Side-chain swaps in a nanobody against a HicB family antitoxin

The target was a HicB family antitoxin from a type II toxin-antitoxin system of Erythrobacteraceae.

Target sequence: MPQQFYPAILYPSDQDGLFGVVVPGINVNVSASSEEAALQMAAAVLQDVIDDLASDDAGIPQPLKRADIEPNGGTIVLLPATMPGQSKRINITMDEDLIRRIDTVASNRSAFLASAARAQLAARG

Starting nanobody, numbered sequentially along its chain: QVQLQESGGGLVQPGGSLRLSCAASGTNIGLVQMGWYRQAPGKERELVASIVRSSSTQYAESVEGRFTISRDNVKNTLYLQMNSLKPEDTAMYYCRDFIHKSWGQGTQVTVSS

Predicted starting complex, target first:
């Protein structure tokens, strides 16, 4: 599956000591107590947003060109994102209450499960 | 208009546990970054924990392993489970919506023998 890089803006700490990261052109805006934590959170959220858009057959915004980005006092960094690959339909059996809980937090059941599986795989290294 | 109401604070002995709640309206806590801050007397307000989307969390080093942030999107309620409490955890605890930059009124946690 191809990887693309999205430019993001990493801001210096604000008056609350938080570092913000924004990905222009896509809905990612997070803050954390260190630059590393903010970048890690932004990358995770970026991937989650892309997976949601792909699952809804919505268009995935292309990364902006660096020349088109106004840094506004921040530093431009690149965040990797894995573009969605070819999907296969699978059938699974799952506890009914768990399905309802997933539907409560997610707009797309398949996207939620794919994101969760990806996170679990990453944790196992 | 975002409204945040904290509850669950109180007086507890060292080593004890408390669970804080933050009832939210005017925002969807499943879609925005939410967090808990605390402010001890004479100190700056500090981030304790935050959560965004399904499982992106962060914790202050001083509480990692002892505190757990979570939420219930059906009740639109944010939680902070605090275990192994220490006198240093004594503070007013606040809920925050990071996008709307909204604060609750706070709930007091006092850890004292």
């Amino acid at each position: 599956m191809p990887q693309q890089f999205y430019p993001a803006i990493l801001y210096p700490s604000d008056q609350d000591g938080l570092f913000g990261v924004v990905v222009p052109g896509i809905n990612v805006n997070v803050s954390a107590s260190s630059e590393e934590a903010a970048l890690q959170m932004a990358a995770a959220v970026l991937q989650d947003v892309i997976d949601d858009l792909a699952s809804d057959d919505a268009g995935i915004p292309q990364p902006l060109k660096r020349a088109d980005i106004e840094p506004n006092g921040g530093t431009i960094v690149l965040l990797p994102a894995t573009m969605p690959g070819q999907s296969k339909r699978i059938n699974i059996t799952m506890d009914e209450d768990l399905i309802r809980r997933i539907d409560t937090v997610a707009s797309n059941r398949s996207a939620f499960l794919a994101s969760a599986a990806r996170a679990q795989l990453a944790a196992r290294g | 208009q975002v409204q945040l109401q904290e509850s669950g604070g109180g007086l507890v002995q060292p080593g004890g546990s408390l669970r804080l709640s933050c009832a939210a309206s005017g925002t969807n806590i499943g879609l925005v970054q939410m967090g808990w801050y605390r402010q001890a007397p004479g100190k700056e307000r500090e981030l304790v924990a935050s959560i965004v989307r399904s499982s992106s969390t962060q914790y202050a080093e001083s509480v990692e392993g002892r505190f757990t942030i979570s939420r219930d999107n059906v009740k639109n309620t944010l939680y902070l489970q605090m275990n192994s409490l220490k006198p240093e955890d004594t503070a007013m605890y606040y809920c925050r919506d990071f996008i709307h930059k909204s604060w609750g009124q706070g709930t007091q946690v006092t850890v004292s023998s």

All structures and binding outcomes described here were computed, and none was measured.

The first trial changed serine 56 to glycine in the binder's CDR2, giving a likely better binder than the starting design. Ser56 had only grazed the target's Met41, Ala44 and Val45, and glycine still brushed Met41 and Val45. The larger changes were next door: the backbones of binder Ser54 and Ser55 gained hydrogen bonds to target Asp48, and Ser55 settled against Ala44, although binder Arg53 lost its salt bridge to Asp48. Glycine's small size and flexibility may have let the loop fit the target helix more closely. This design became the reference for comparison.

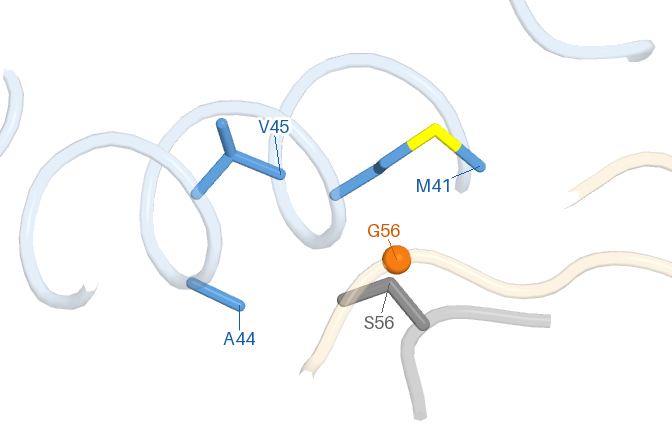
Serine 56 to glycine near target Met41, Ala44 and Val45, with the old side chain gray, the new one orange and target residues blue. These views use one predicted model apiece and draw its polar contacts as dashes; a bond that most other predictions lack is treated as absent in the text.

The second trial combined glutamine 58 to lysine in CDR2 with phenylalanine 98 to isoleucine in CDR3. Predicted binding trailed that of the reference by a wide margin. Gln58 had hydrogen-bonded to the backbone of target Ser31 and Ser33 and rested on Ala32 and Met41, while Phe98 had covered Leu18. The variant could not be placed reliably, and either swap might have been responsible.

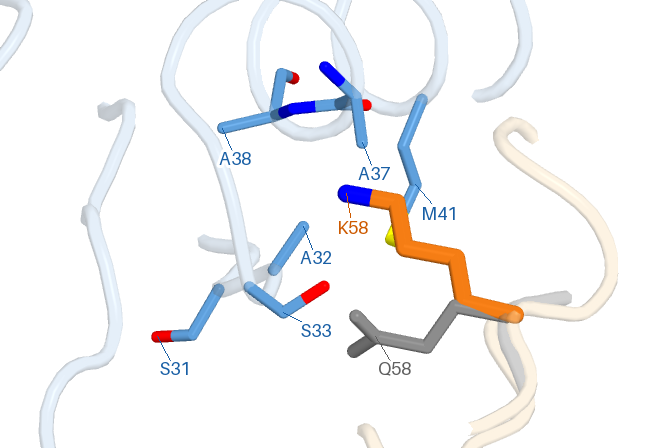
Glutamine 58 to lysine, overlaid on the earlier pose, near target Ser31, Ala32, Ser33 and Met41.

In the third trial, glycine 56 to aspartate pushed predicted binding sharply downward. No dependable complex emerged. Aspartate would have brought a negative charge close to the target's nonpolar Met41 and Val45 and its acidic Asp48, probably a poor setting for a carboxylate.

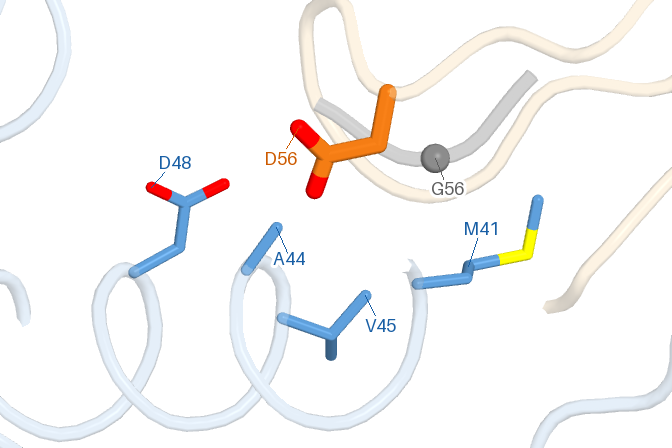
Glycine 56 to aspartate beside target Met41, Ala44, Val45 and Asp48.

Arginine 53 to phenylalanine, the fourth trial, seemed to diminish predicted affinity greatly. This CDR2 arginine had lain along the target's Val45, Asp48 and Val49 and formed a salt bridge with Asp52. A phenyl ring offers nonpolar surface but no charge, which may explain why the variant's position on the target became uncertain.

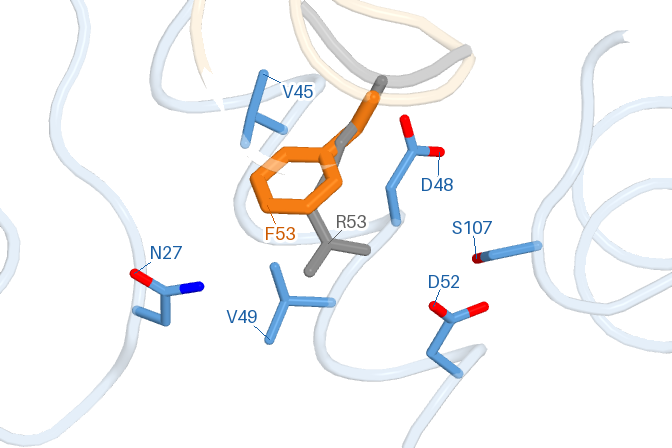
Arginine 53 to phenylalanine near target Val45, Asp48, Val49 and Asp52.

The fifth trial changed arginine 96 to asparagine in CDR3, giving a likely poorer binder than the reference. Arg96 had formed a salt bridge with Asp16 in a target loop. The shorter, neutral asparagine could not reproduce that pairing, and the variant had no trustworthy pose.

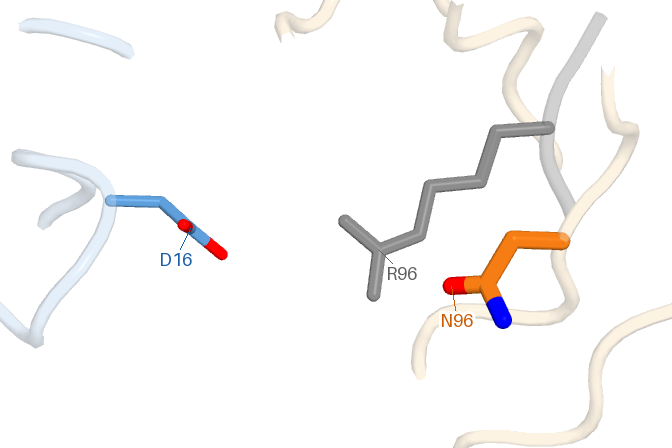
Arginine 96 to asparagine opposite target Asp16.

The sixth trial paired arginine 53 to glycine with isoleucine 99 to glutamate in CDR3. Predicted binding fell far behind that of the reference, with no clear docking position. One swap removed the side chain that reached target Asp52, and the other put a charge where isoleucine had leaned on target Asn29. Their effects could not be separated here.

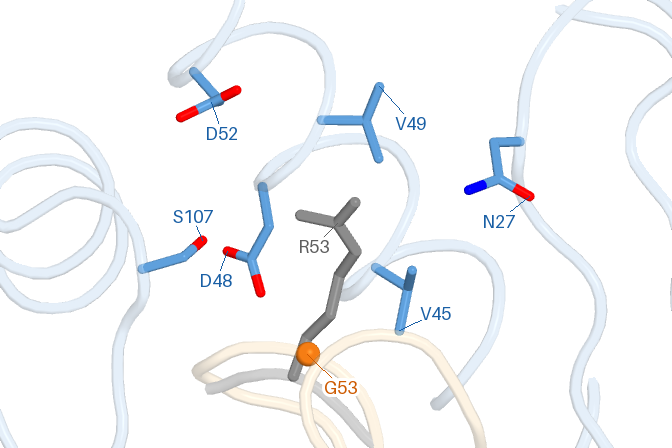
Arginine 53 to glycine near target Val45, Asp48, Val49 and Asp52.

In the seventh trial, phenylalanine 98 to lysine drove predicted binding steeply downward. The aromatic ring had rested on the target's Leu18, and a flexible, charged chain was presumably a poor cover for that hydrophobic side chain. The modelled complex was too uncertain to show new contacts.

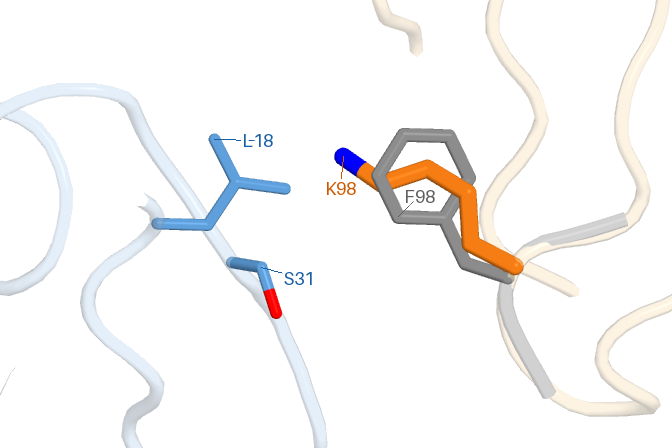
Phenylalanine 98 to lysine, overlaid on the earlier pose, near target Leu18 and Ser31.

Valine 52 to aspartate and glycine 56 to proline, made together in CDR2 for the eighth trial, seemed to weaken predicted affinity severely. Val52 had sat against the target's Val30 and Met41, a greasy patch where burying a charge would be costly. Proline would also have restricted the loop's backbone. Either could account for the lack of a credible pose.

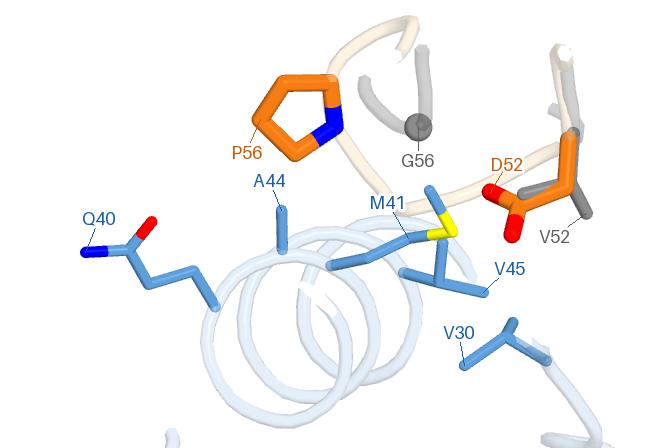
Valine 52 to aspartate and glycine 56 to proline, overlaid on the earlier pose, near target Val30, Met41 and Val45.

The ninth trial changed glutamine 58 to glutamate, giving a likely better binder than the reference. Glutamate kept the contact with target Ala32 and the hydrogen bond to the Ser33 backbone, but gave up those with Ser31 and Met41. In exchange it nestled against Ser33 and hydrogen-bonded to its side chain. A carboxylate is a strong acceptor, and it probably suited a spot offering both a backbone amide and a hydroxyl. This variant became the reference.

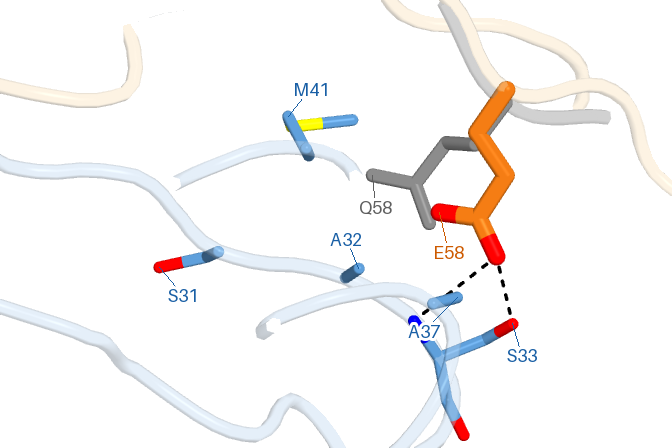
Glutamine 58 to glutamate beside target Ser31, Ala32, Ser33 and Met41.

The tenth trial combined glutamine 33 to methionine in CDR1 with glutamate 58 to tyrosine. Predicted binding lagged far behind that of the reference, and no reliable pose was found. Binder Gln33 had hydrogen-bonded to the backbone of target Ser31, a role methionine is ill-equipped to fill. The bulky tyrosine meanwhile replaced the carboxylate that had held target Ser33. Both losses were plausible causes.

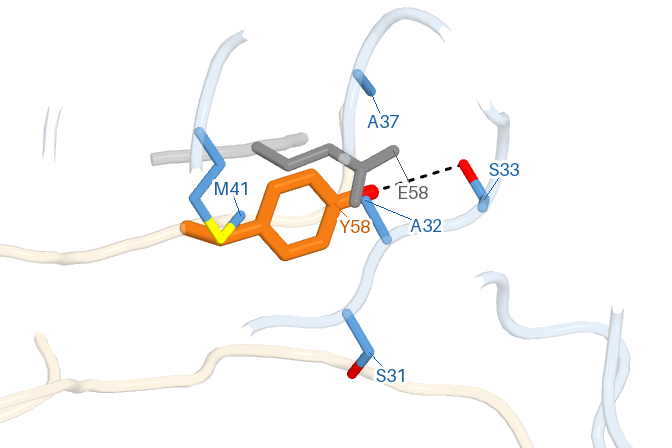
Glutamate 58 to tyrosine near target Ala32, Ser33, Ala37 and Met41.

In the eleventh trial, serine 54 to tyrosine with glycine 56 to aspartate pushed predicted binding a long way down. Ser54 had bonded to target Asp48 through its backbone, and Gly56 had skimmed Met41 and Val45. The variant could not be positioned with confidence. Since aspartate 56 had already been damaging alone, little could be inferred about the tyrosine.

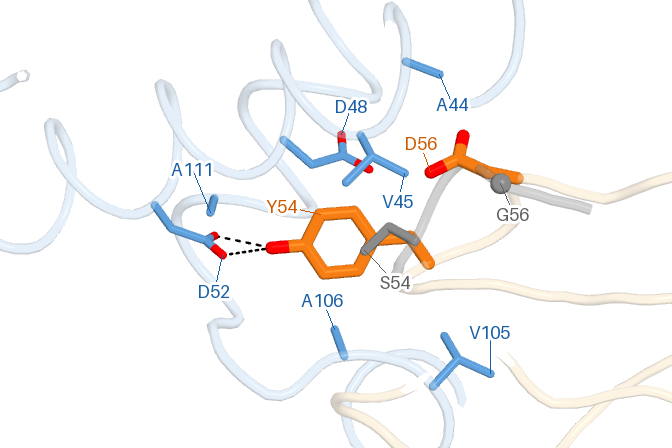
Serine 54 to tyrosine and glycine 56 to aspartate near target Ala44, Val45, Asp48 and Asp52.

Arginine 53 to glycine, made alone in the twelfth trial, seemed to diminish predicted affinity. The salt bridge to target Asp52 and the packing along Val45 and Val49 disappeared, leaving only a faint touch on Asp48. Binder Val52 also lost contact with Val45. Together with the phenylalanine result, this suggested that the site favored a long side chain with a positive tip.

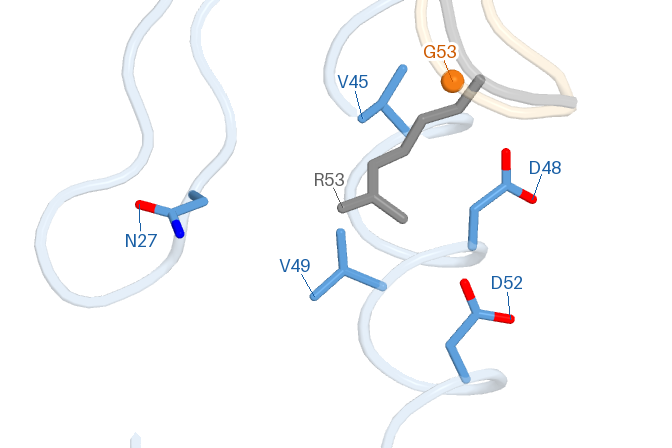
Arginine 53 to glycine beside target Val45, Asp48, Val49 and Asp52.

The thirteenth trial changed phenylalanine 98 to tyrosine, giving a binder likely on par with the reference. Tyrosine still lay on the target's Leu18, though it lacked the contact phenylalanine made with Ser31 in the current model. The ring appeared to be what mattered, with the hydroxyl adding nothing evident. Phenylalanine was retained.

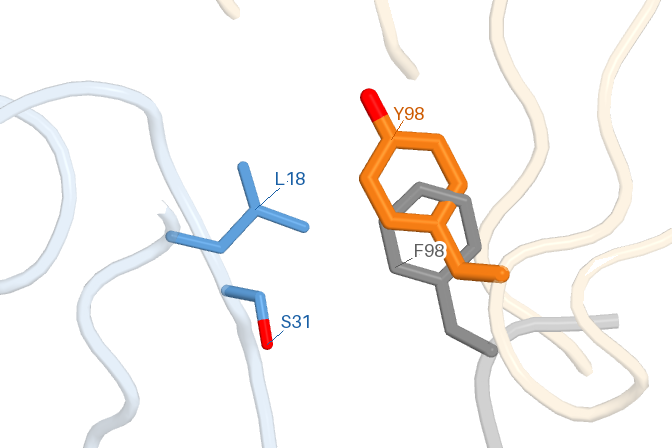
Phenylalanine 98 to tyrosine beside target Leu18 and Ser31.

The fourteenth trial paired glycine 30 to aspartate in CDR1 with arginine 96 to asparagine. Predicted binding resembled that of the reference. Neither residue at binder position 30 touched the target consistently, the salt bridge to target Asp16 vanished, and binder Arg53 lost its packing on Asp48. The contacts did not explain why asparagine 96 was tolerated here after faring worse in the fifth trial, though both Asp30 and Glu58 were now present in the binder. Neither swap was kept.

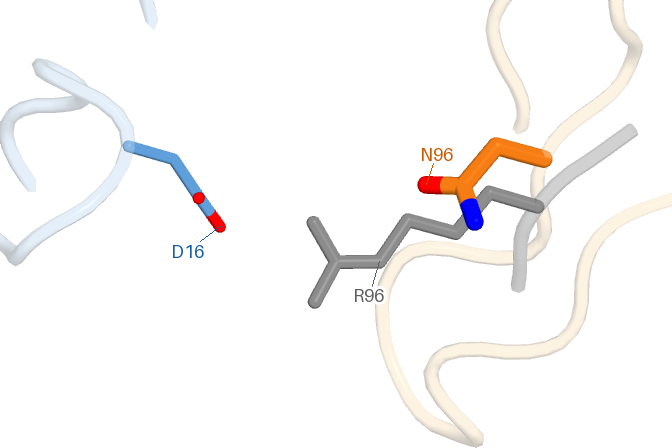
Arginine 96 to asparagine facing target Asp16.

In the fifteenth trial, serine 54 to lysine with isoleucine 99 to tyrosine pushed predicted binding upward. Lys54 preserved the backbone hydrogen bond to target Asp48. Tyr99 found no lasting partner, whereas isoleucine had touched target Asn29, and binder Arg53 came away from Asp48. These contacts did not account for the gain. Extra positive charge near the acidic helix might have helped, but neither swap was tested alone. Both entered the reference.

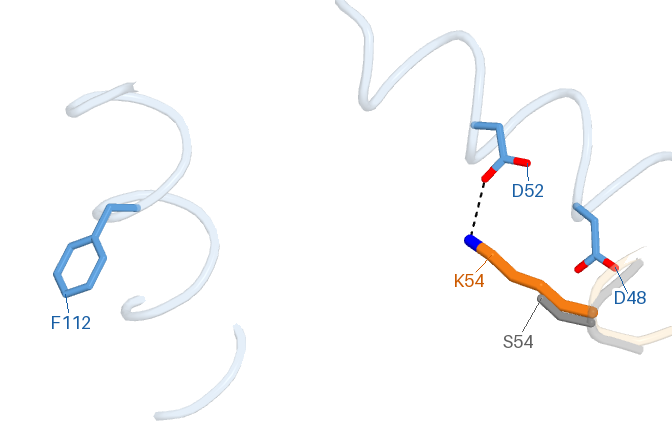
Serine 54 to lysine near target Asp48 and Asp52.

Glycine 56 to valine and glutamate 58 to methionine, in the sixteenth trial, seemed to reduce predicted affinity greatly. Val56 pressed on the target's Ala44 and Val45, and Met58 on Ala37 and Met41. Binder Gln33 gained contact with target Val30, and Arg53 regained its packing and salt bridge with Asp48. However, the hydrogen bonds to target Ser33 were gone, as were those from the backbones of binder Lys54 and Ser55 to Asp48, and Ser55 left Ala44. The added packing apparently could not repay the lost polar contacts, though neither swap could be singled out.

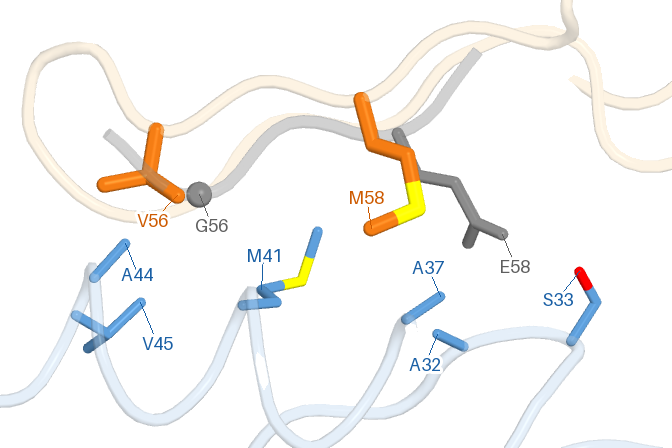
Glycine 56 to valine and glutamate 58 to methionine near target Ser33, Ala37, Met41, Ala44 and Val45.

The seventeenth trial changed valine 52 to leucine and serine 55 to arginine, giving a likely better binder than the reference. Leu52 rested on the target's Val45, where valine had touched Met41. Ser55 had contacted Ala44 and hydrogen-bonded to Asp48. Arg55 kept the backbone bond to Asp48, lay along Gln47 and Asp48, and formed salt bridges with Asp48 and Asp51. Binder Arg53 shifted its packing from Val45 to Asp48, and Glu58 reached target Ala37. Better charge matching was a plausible cause, but leucine may have contributed too. Both swaps were carried forward.

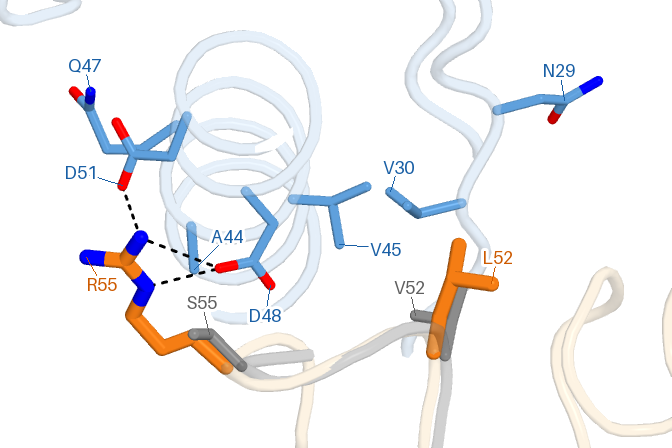
Valine 52 to leucine and serine 55 to arginine near target Val45, Gln47, Asp48 and Asp51.

The eighteenth trial changed glutamine 33 to arginine. Predicted binding trailed that of the reference badly, and the variant had no dependable pose. Glutamine had hydrogen-bonded to the backbone of Ser31 in a target strand. Arginine can also donate hydrogen bonds, but its greater length and charge probably did not fit there.

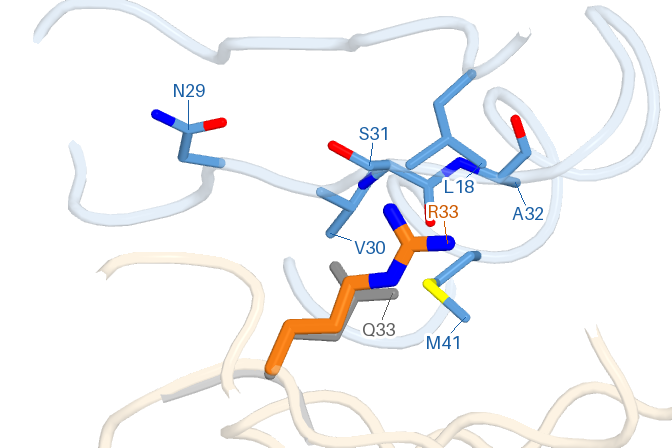
Glutamine 33 to arginine, overlaid on the earlier pose, near target Asn29, Val30, Ser31 and Ala32.

The best design overall came from the seventeenth trial. It carried Leu52, Lys54, Arg55, Gly56, Glu58 and Tyr99, had a confidently modelled interface, and was predicted to bind far better than the starting nanobody.

Final sequence: QVQLQESGGGLVQPGGSLRLSCAASGTNIGLVQMGWYRQAPGKERELVASILRKRGTEYAESVEGRFTISRDNVKNTLYLQMNSLKPEDTAMYYCRDFYHKSWGQGTQVTVSS

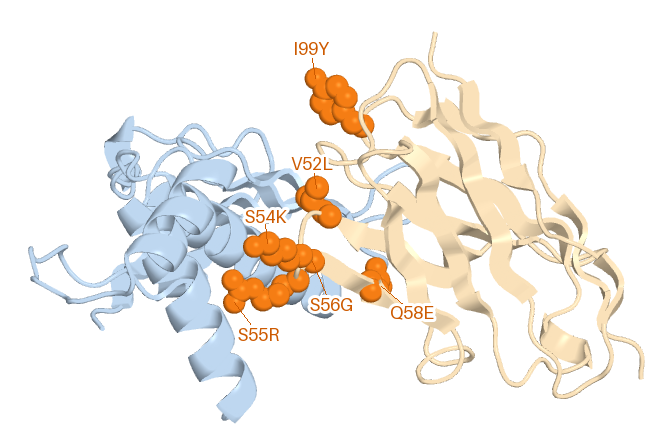
The final complex, with the target pale blue, the binder pale orange and side chains that differ from the start as orange spheres.

The predictions favored a positively charged CDR2 against the target's acidic helix, with binder Arg53 reaching Asp52, Arg55 pairing with Asp48 and Asp51, and the backbone of positions 54 and 55 bonding to Asp48. They favored glycine at binder position 56 and an aliphatic residue at 52, facing the target's Met41 and Val45. Along the target's strand and the loop after it, they favored well-matched hydrogen-bonding groups: binder Gln33 for the Ser31 backbone and Glu58 for Ser33. In CDR3, position 98 suited an aromatic ring over target Leu18. Binder Arg96 paired with target Asp16 but was not always needed, and position 99 required no steady contact.

The clearest things to avoid were aspartate at binder position 56, lysine at 98, arginine at 33 and the loss of arginine at 53. Paired swaps also cautioned, less firmly, against putting a charge at 52 or trading the hydrogen bonds of positions 33 and 58 for nonpolar bulk.